# A nanobody against the adapter protein ClpS

A leucine on one helix of ClpS lies at the centre of the surface studied here, within a nonpolar patch bordered by charged side chains. The target is the ATP-dependent Clp protease adapter protein ClpS from Spirochaetales, and the binder is a nanobody of 112 residues. Binding was never measured; every structure and outcome here is a computed prediction.

Target sequence: MEKQNGNEVRETGNGVEAVVDSYNEIMEPRDCTVFLLNDDFTTKEFVVEVLTAIFHKGTEEATVLMETVHMQGKAAVGVYARDIAVTLAALTVKTARENGFPLRCELEEL

Starting nanobody: EVQLVESGGGLVQAGGSLRLSCVASGITIKNELMAWYRQPPGNERDWVATIFRDVTVDADSVKGRFTVSRDNAKNTLYLQMNSLEPEDTATYYCWDAAGEIWGQGTLVTVSS

Folding the sequences together gives this model.
């Protein structure tokens, strides 16, 4: 359990010293929240299908999220590394357009 | 045990082509949500292209040049890269969404 690598950096004053363990040399992207946005044309059934098939939500959670999109105008679907969030959002939008829906996603970095 | 193993990387001159392969074992990739990512030296990992069922979507930076596809009989995901530019130099990774599994990566270096 260790501390992990014990190479944490603390900076006071004027500079920042980065702490990098060997695991972090791959420079993983920062986390993002993916939101689905409401519109007047995308069906509730399609939103549930997106949430289950692309975002791997269970049916009950997907239904709650779909209702949140409808009632609140948007819902946070999940938190993912930025590159994965972009993937899921791009696929969602492309799939929606191929089905004739204007469904949109929004990403917000944490 | 689920594994994704990438291959096909190497050194290529600008304007050239390469095809990367990602062989899956322990899962069947038919209809899976899978993607290619890349990490340029010294930079964050970035998305390249995604395939899910019969839908593909590409990042703007590679649109028209790269094509993702799969061969279900070989349980293999492909990335065909054409018109390569030095900016495409990166380690390319295969990813499976359902298992949250990454391959080990294959290095592509594009020289001018």

Numbering is sequential along each chain and follows no antibody scheme. The central leucine is target Leu91, contacted at the start by binder Leu33 in CDR1 and Phe52, Val55 and Val57 in CDR2. Nearby, binder framework residues Tyr37 and Trp47 hydrogen-bond to target Thr87, while Glu44 and Arg45 form salt bridges with target Arg82 and Asp83.

All mutations are in the binder. Each variant is built on the incumbent, the best design so far, and is compared with it.

## The loops facing target Ile54 and His56

With Ala97Thr in place, predicted binding falls sharply. The original CDR3 alanine only grazes target His56, and the threonine variant cannot be placed reliably on the target. A branched side chain may be hard to accommodate here, though no new contacts are available to confirm this.

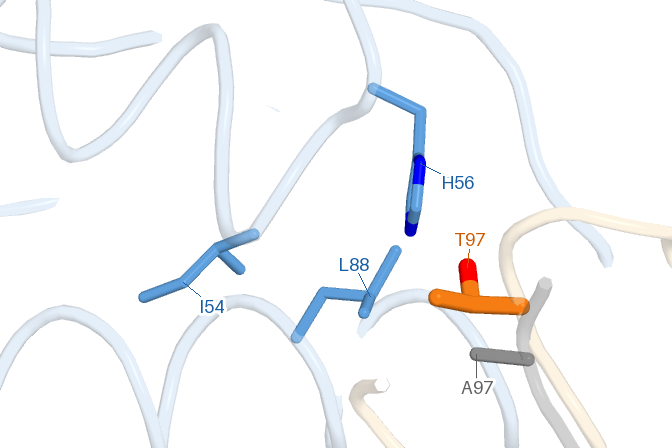
Ala97Thr near target Ile54, His56 and Leu88, with the old side chain in gray, the new one in orange and target residues in blue. Only one of the repeated predictions is pictured each time, with dashes for its possible hydrogen bonds; some don't hold up in repeat predictions, and the text doesn't count them.

The forecast for Phe52Arg/Val55Leu is much worse binding. Binder Phe52 lies against target Ala53, Ile54 and Leu91, and Val55 against target Leu91, Lys94 and Glu98. The variant yields no dependable complex. Putting a charge on a nonpolar patch is a plausible cause, but the larger residue at 55 could also contribute.

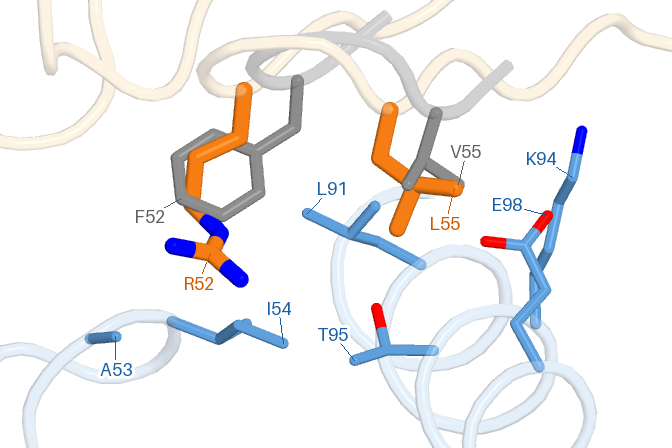
Phe52Arg/Val55Leu beside target Ala53, Ile54, Leu91, Lys94, Thr95 and Glu98.

Against the incumbent, Leu33Ile is computed to be better. Both isomers touch target Ile54 and Leu91, but isoleucine branches closer to the backbone, which may give a closer fit. Elsewhere, binder Tyr37 gains a hydrogen bond to the backbone of target Asp83, while binder Arg45 loses its packing against Asp83 and Val57 loses target Leu91. Ile33 is carried forward in the new incumbent.

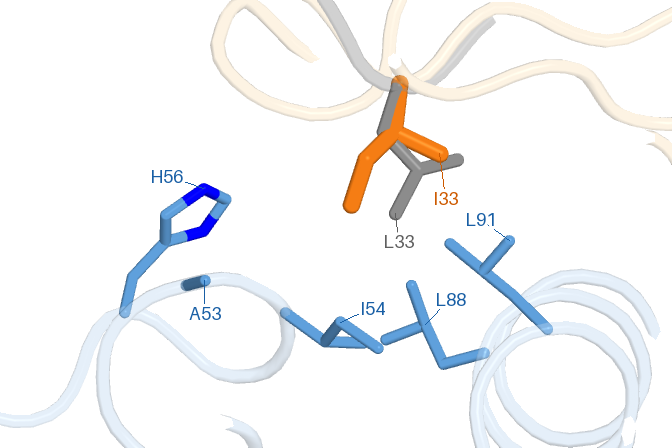
Leu33Ile among target Ala53, Ile54, His56, Leu88 and Leu91, with the old binder superimposed on the new pose.

## CDR2 along the target's Leu91 helix

For Val55Ala/Thr56Arg, predicted binding is far down. Alanine only brushes target Leu91, Thr95 and Glu98, where valine made firm contacts. Binder residue 56 loses its backbone hydrogen bond to target Lys94, whose positive charge may repel the arginine. Binder Val57 regains target Leu91, but that does not make up the loss.

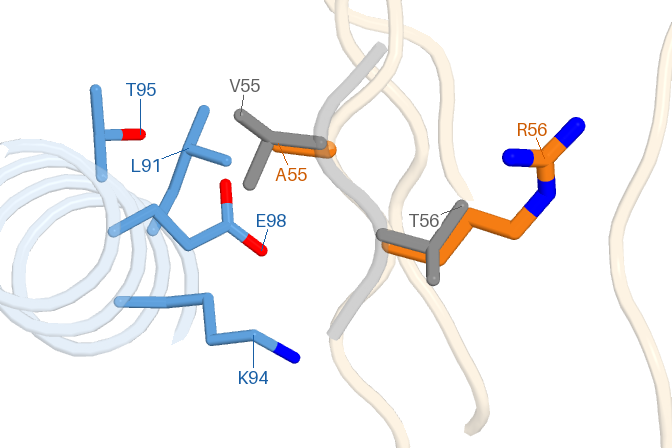
Val55Ala/Thr56Arg next to target Leu91, Lys94, Thr95 and Glu98.

The Phe52Tyr/Val57Leu variant probably binds far worse, according to the model. Tyrosine keeps target Leu91 but gives up Ala53 and Ile54, perhaps because its hydroxyl suits the nonpolar patch poorly. Leucine at 57 adds target Leu91 to Ala90 and Lys94. Binder Ala98 reaches target His56, while binder Trp47 and Val55 lose target Ala90 and Glu98, respectively. Either mutation could drive this rearrangement.

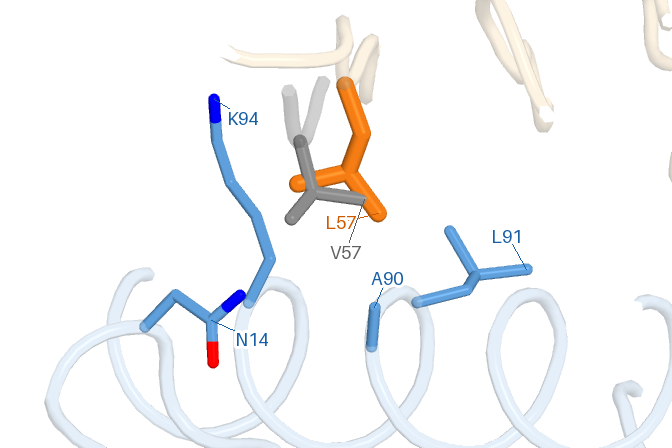
Val57Leu with target Asn14, Ala90, Leu91 and Lys94.

With Ala35Gly/Phe52Leu/Ala59Glu, the modelled association seems to deteriorate severely. No trustworthy binding arrangement emerges. In the incumbent, binder Ala35 is at the limit of contact with target Thr87 and Ala59 has no stable partner. Loss of the ring at 52 is therefore the obvious suspect, although glycine could also loosen the fold.

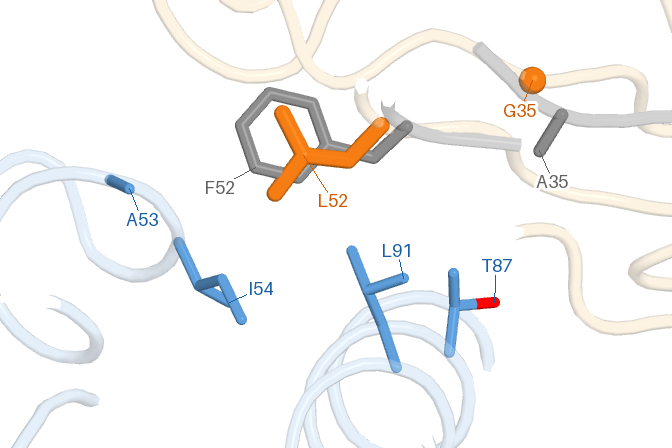
Ala35Gly and Phe52Leu near target Ala53, Ile54, Thr87 and Leu91.

Once Val55Ser is introduced, expected binding drops steeply. Serine forms a hydrogen bond to target Glu98 but surrenders valine's packing against target Leu91, Lys94 and Glu98. An exposed hydrogen bond competes with water, and this one apparently cannot repay the lost nonpolar contact.

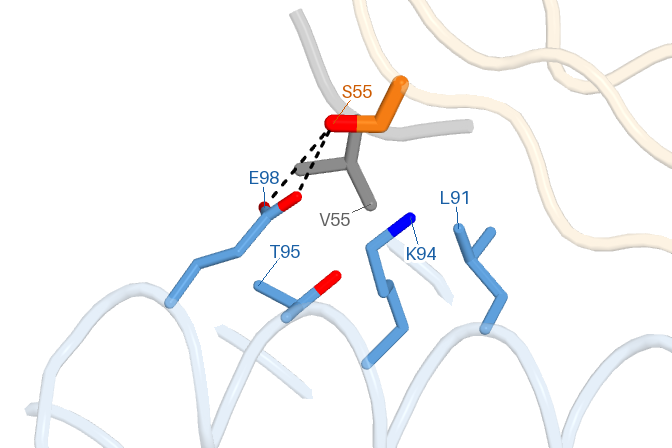
Val55Ser facing target Leu91, Lys94, Thr95 and Glu98.

In short, Asp54Glu/Asp58Arg/Ala59Leu is predicted to be much worse. None of these CDR2 positions holds a steady contact with ClpS before or after mutation, and the only change is that binder Val57 regains target Leu91. The contacts do not explain the result.

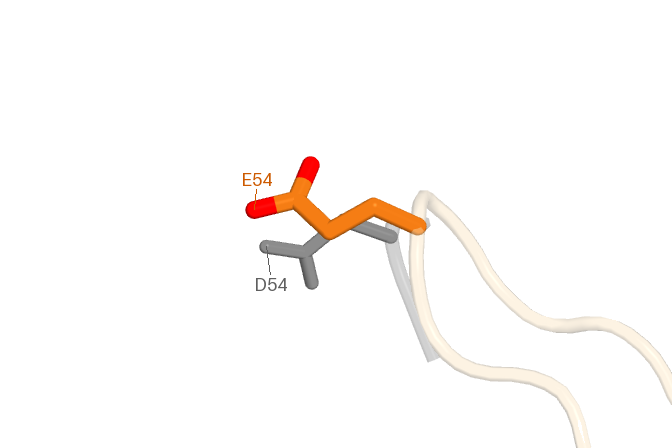
Asp54Glu, with no target residue close enough to be drawn.

## The nonpolar centre and its supports

Relative to the incumbent, Ala35Ile/Phe52Leu/Trp95Pro is computed to be far worse. The model finds no settled position for this nanobody. The mutations add bulk near target Thr87, remove the ring over target Leu91, and replace the CDR3 tryptophan that rests on target Ile84. Proline also restricts the backbone, so several causes are possible.

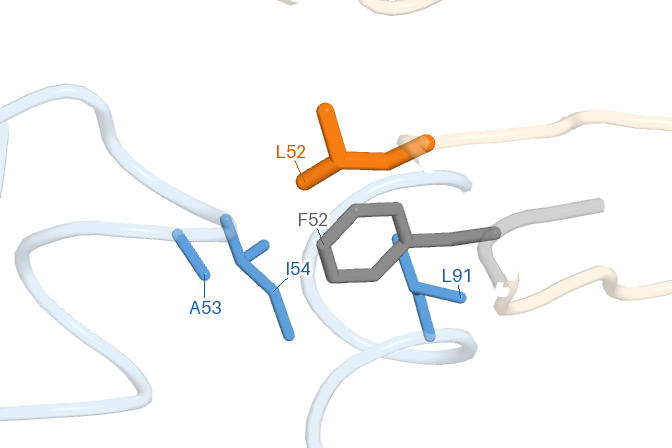
Phe52Leu against target Ala53, Ile54 and Leu91.

The call for Thr50Val/Phe52Val/Val57Ala is that predicted binding is down. Binder Val50 adds target Leu91 to its Thr87 contact, but Val52 retains only target Leu91 and Ala57 only target Ala90. The nanobody shifts, bringing framework Gln39 against target Met27 and framework Glu44 and Arg45 against target Pro29. Binder Tyr37 loses its hydrogen bond to target Asp83, and binder Arg53 its salt bridge to target Glu49. The new framework contacts may partly offset the smaller CDR2 surface.

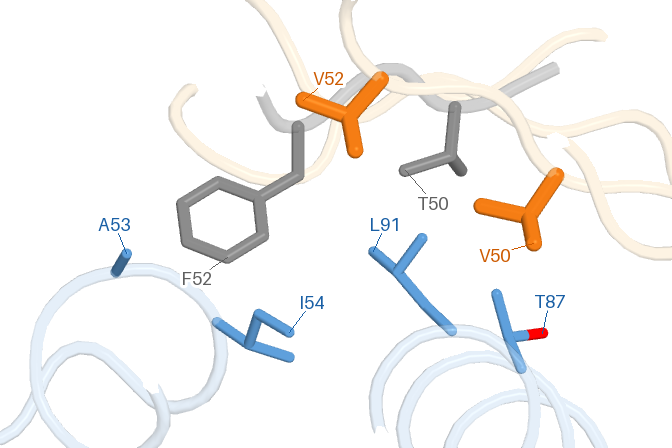
Thr50Val and Phe52Val with target Ala53, Ile54, Thr87 and Leu91.

The Val55Tyr variant is likely to bind far less well, by this prediction. Tyrosine reaches target Thr95 and Glu98 and hydrogen-bonds to Asn99, but leaves Leu91 and Lys94. Binder Phe52 also loses target Ile54. Taken with serine, this suggests that position 55 needs a compact nonpolar group that stays on target Leu91.

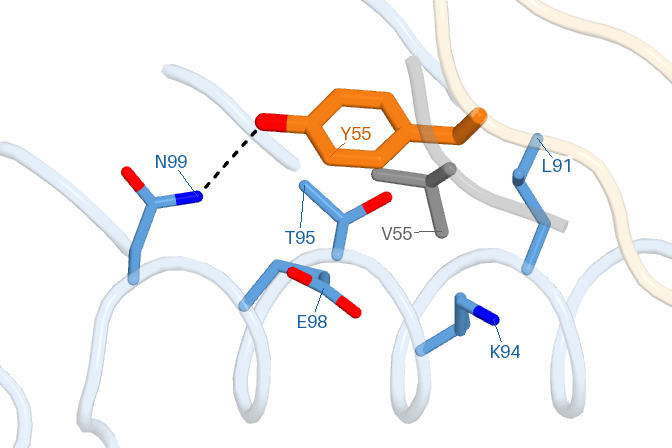
Val55Tyr alongside target Leu91, Lys94, Thr95, Glu98 and Asn99.

With Ile33Met, the computed association appears to weaken greatly. Methionine keeps target Ile54 and Leu91 and even adds Leu88, so the contacts alone give no reason for the decline. Its long, flexible chain may cost more to hold in place than the shorter, branched leucine or isoleucine.

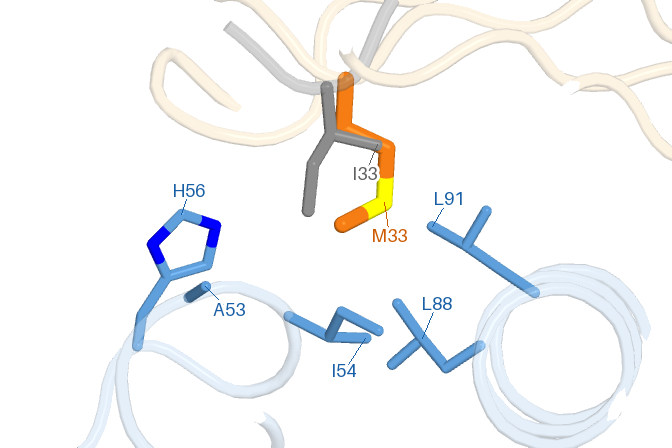
Ile33Met among target Ala53, Ile54, His56, Leu88 and Leu91.

With Thr50Asn/Asp58Thr/Trp95Pro installed, predicted binding falls heavily. The complex is too uncertain for its contacts to be read. Binder Thr50 normally rests on target Thr87 and Trp95 on target Ile84, whereas Asp58 has no steady partner. Both variants containing Pro95 fare badly, but neither isolates it.

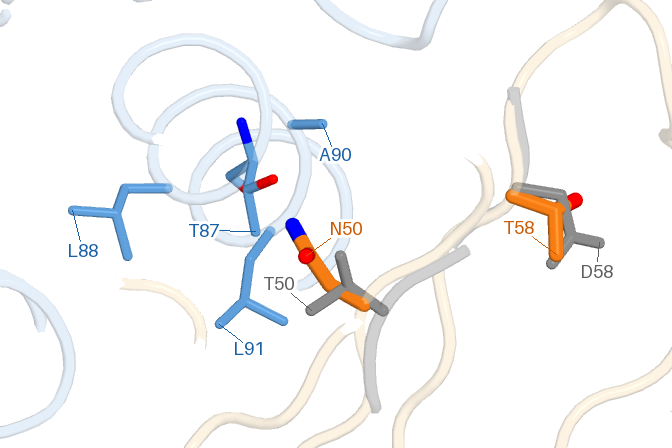
Thr50Asn and Asp58Thr near target Thr87, Leu88, Ala90 and Leu91, with the variant superimposed on the earlier design's pose.

The modelled verdict on Ile33Lys/Ala59Asp is much worse. Again, no reliable complex forms. Lysine brings a charge to the position that touches target Ile54 and Leu91, where shedding its bound water would probably be costly. Binder position 59 has no regular contact in the incumbent, but an indirect effect remains possible.

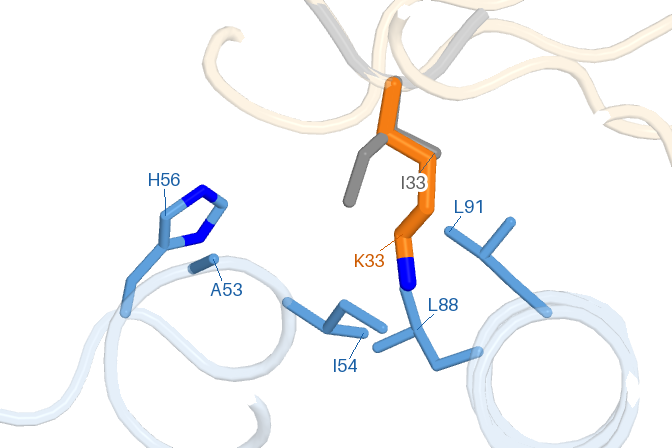
Ile33Lys near target Ala53, Ile54, His56, Leu88 and Leu91, with the variant superimposed on the earlier design's pose.

## CDR2 and the neighbouring loops

Set beside the incumbent, Arg53Pro/Thr56Ser/Ala59Lys is predicted to be far worse. Its placement on ClpS is unresolved. Proline cannot reproduce binder Arg53's salt bridge to target Glu49, and it may distort the loop that presents Phe52 and the backbone hydrogen bond from residue 56 to target Lys94. The individual effects cannot be separated.

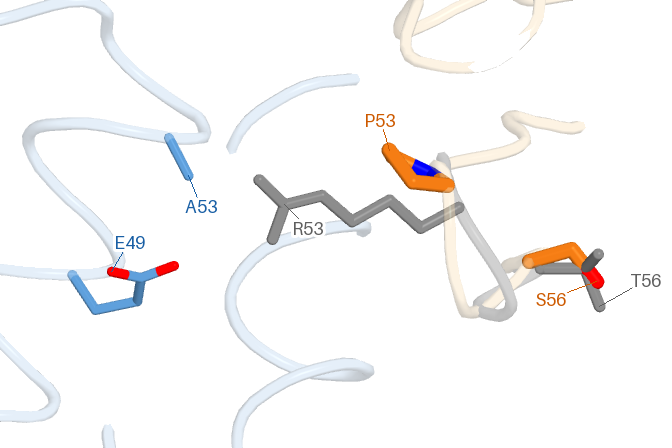
Arg53Pro and Thr56Ser with target Glu49 and Ala53, the variant superimposed on the earlier design's pose.

For Val57Ala, predicted binding is essentially flat. Alanine still touches target Ala90 and Lys94, so valine's extra methyl groups seem dispensable. This also suggests that the decline with Thr50Val/Phe52Val/Val57Ala arose mainly at the other positions. The incumbent keeps Val57.

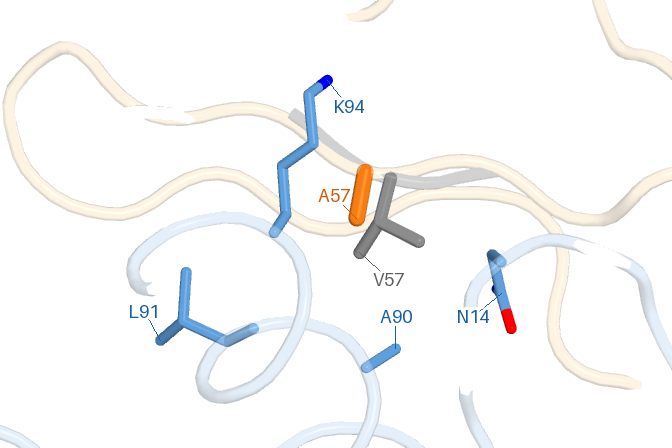
Val57Ala beside target Asn14, Ala90, Leu91 and Lys94.

The Thr56Glu/Glu100Asn variant probably binds better, in the model's estimate. Binder Glu56 preserves the backbone hydrogen bond to target Lys94, and Asn100 in CDR3 comes just within reach of target Ile84, where glutamate had no steady contact. A negative charge may suit the neighbourhood of Lys94, but no new salt bridge appears and the contacts leave the gain largely unexplained. Both mutations enter the incumbent.

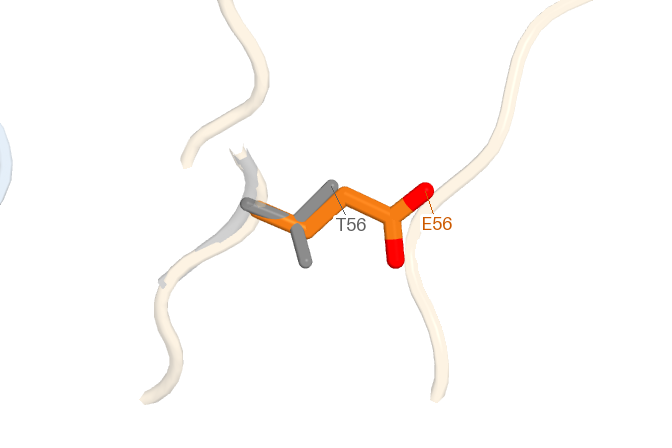
Thr56Glu, with no target residue near enough to be shown.

With Met34Val/Phe52Trp/Ala97Ser, the modelled association seems to improve. Tryptophan keeps target Ala53, Ile54 and Leu91 and extends to Thr95. Binder Ser97 hydrogen-bonds to target His56, offering a hydroxyl without the methyl branch of the threonine tried earlier. Binder residue 34 remains out of steady contact, and Tyr37 loses its hydrogen bond to the backbone of target Asp83. The three mutations share the credit and are carried forward together.

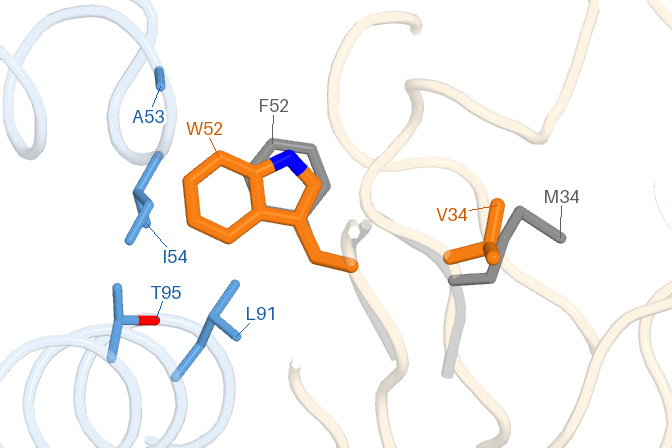
Met34Val and Phe52Trp with target Ala53, Ile54, Leu91 and Thr95.

With Trp52Leu in place, predicted binding drops sharply. Leucine holds only target Leu91, abandoning Ala53, Ile54 and Thr95, and binder Arg53 loses its salt bridge to target Glu49. Binder Tyr37 and Trp47 gain hydrogen bonds to target Asp83 and Thr87, respectively, without rescuing the variant. This single mutation supports the need for a broad ring at 52, though it does not establish tryptophan's advantage over phenylalanine. Trp52 stays.

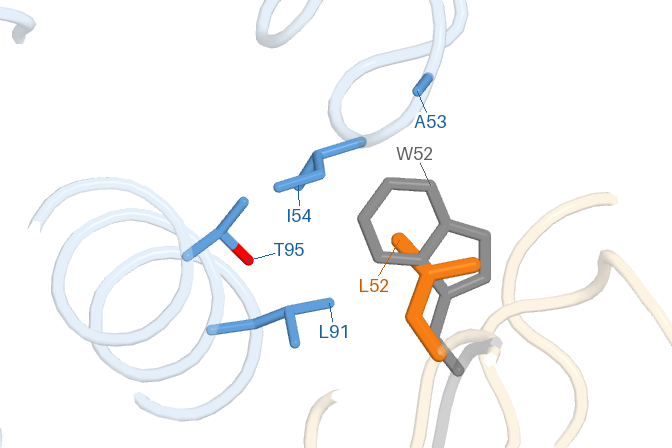
Trp52Leu facing target Ala53, Ile54, Leu91 and Thr95.

## The whole interface

The best design carries Leu33Ile/Met34Val/Phe52Trp/Thr56Glu/Ala97Ser/Glu100Asn. It is predicted to bind far better than the starting nanobody, and its interface is modelled with confidence.

Final nanobody: EVQLVESGGGLVQAGGSLRLSCVASGITIKNEIVAWYRQPPGNERDWVATIWRDVEVDADSVKGRFTVSRDNAKNTLYLQMNSLEPEDTATYYCWDSAGNIWGQGTLVTVSS

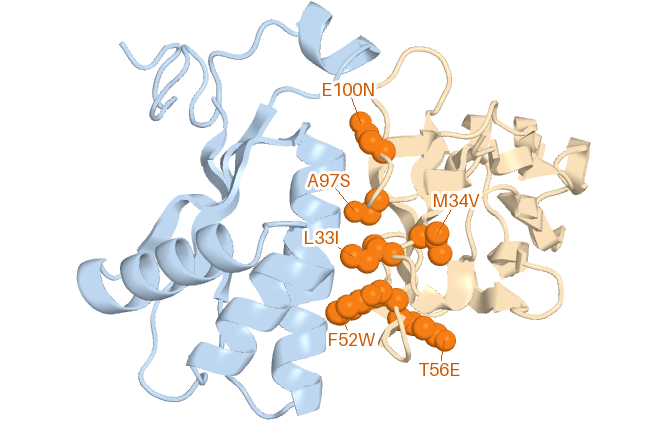
The final complex, with ClpS in pale blue, the nanobody in pale orange and side chains that differ from the start as orange spheres.

The predictions favor close nonpolar coverage of target Leu91 and Ile54. Three binder positions stand out: isoleucine at 33, a broad aromatic ring at 52 (tryptophan in the best design), and valine at 55. Position 57 is more forgiving and accepts valine or alanine.

Around this centre, the favored design keeps binder Tyr37, Trp47 and Thr50 on target Thr87, and Trp95 on target Ile84. At the rim, binder Glu44, Arg45 and Arg53 pair with target Arg82, Asp83 and Glu49, the backbone of Glu56 bonds to target Lys94, and Ser97 bonds to target His56. These features are less securely established, because most were changed only in combination or not at all.

The predictions disfavor methionine at binder position 33, leucine at 52, serine or tyrosine at 55, and threonine at 97. Combined variants also caution against charges at 33 or 52 and proline at 53 or 95. Above all, they argue against giving up nonpolar contact around target Leu91 in exchange for a hydrogen bond at the edge.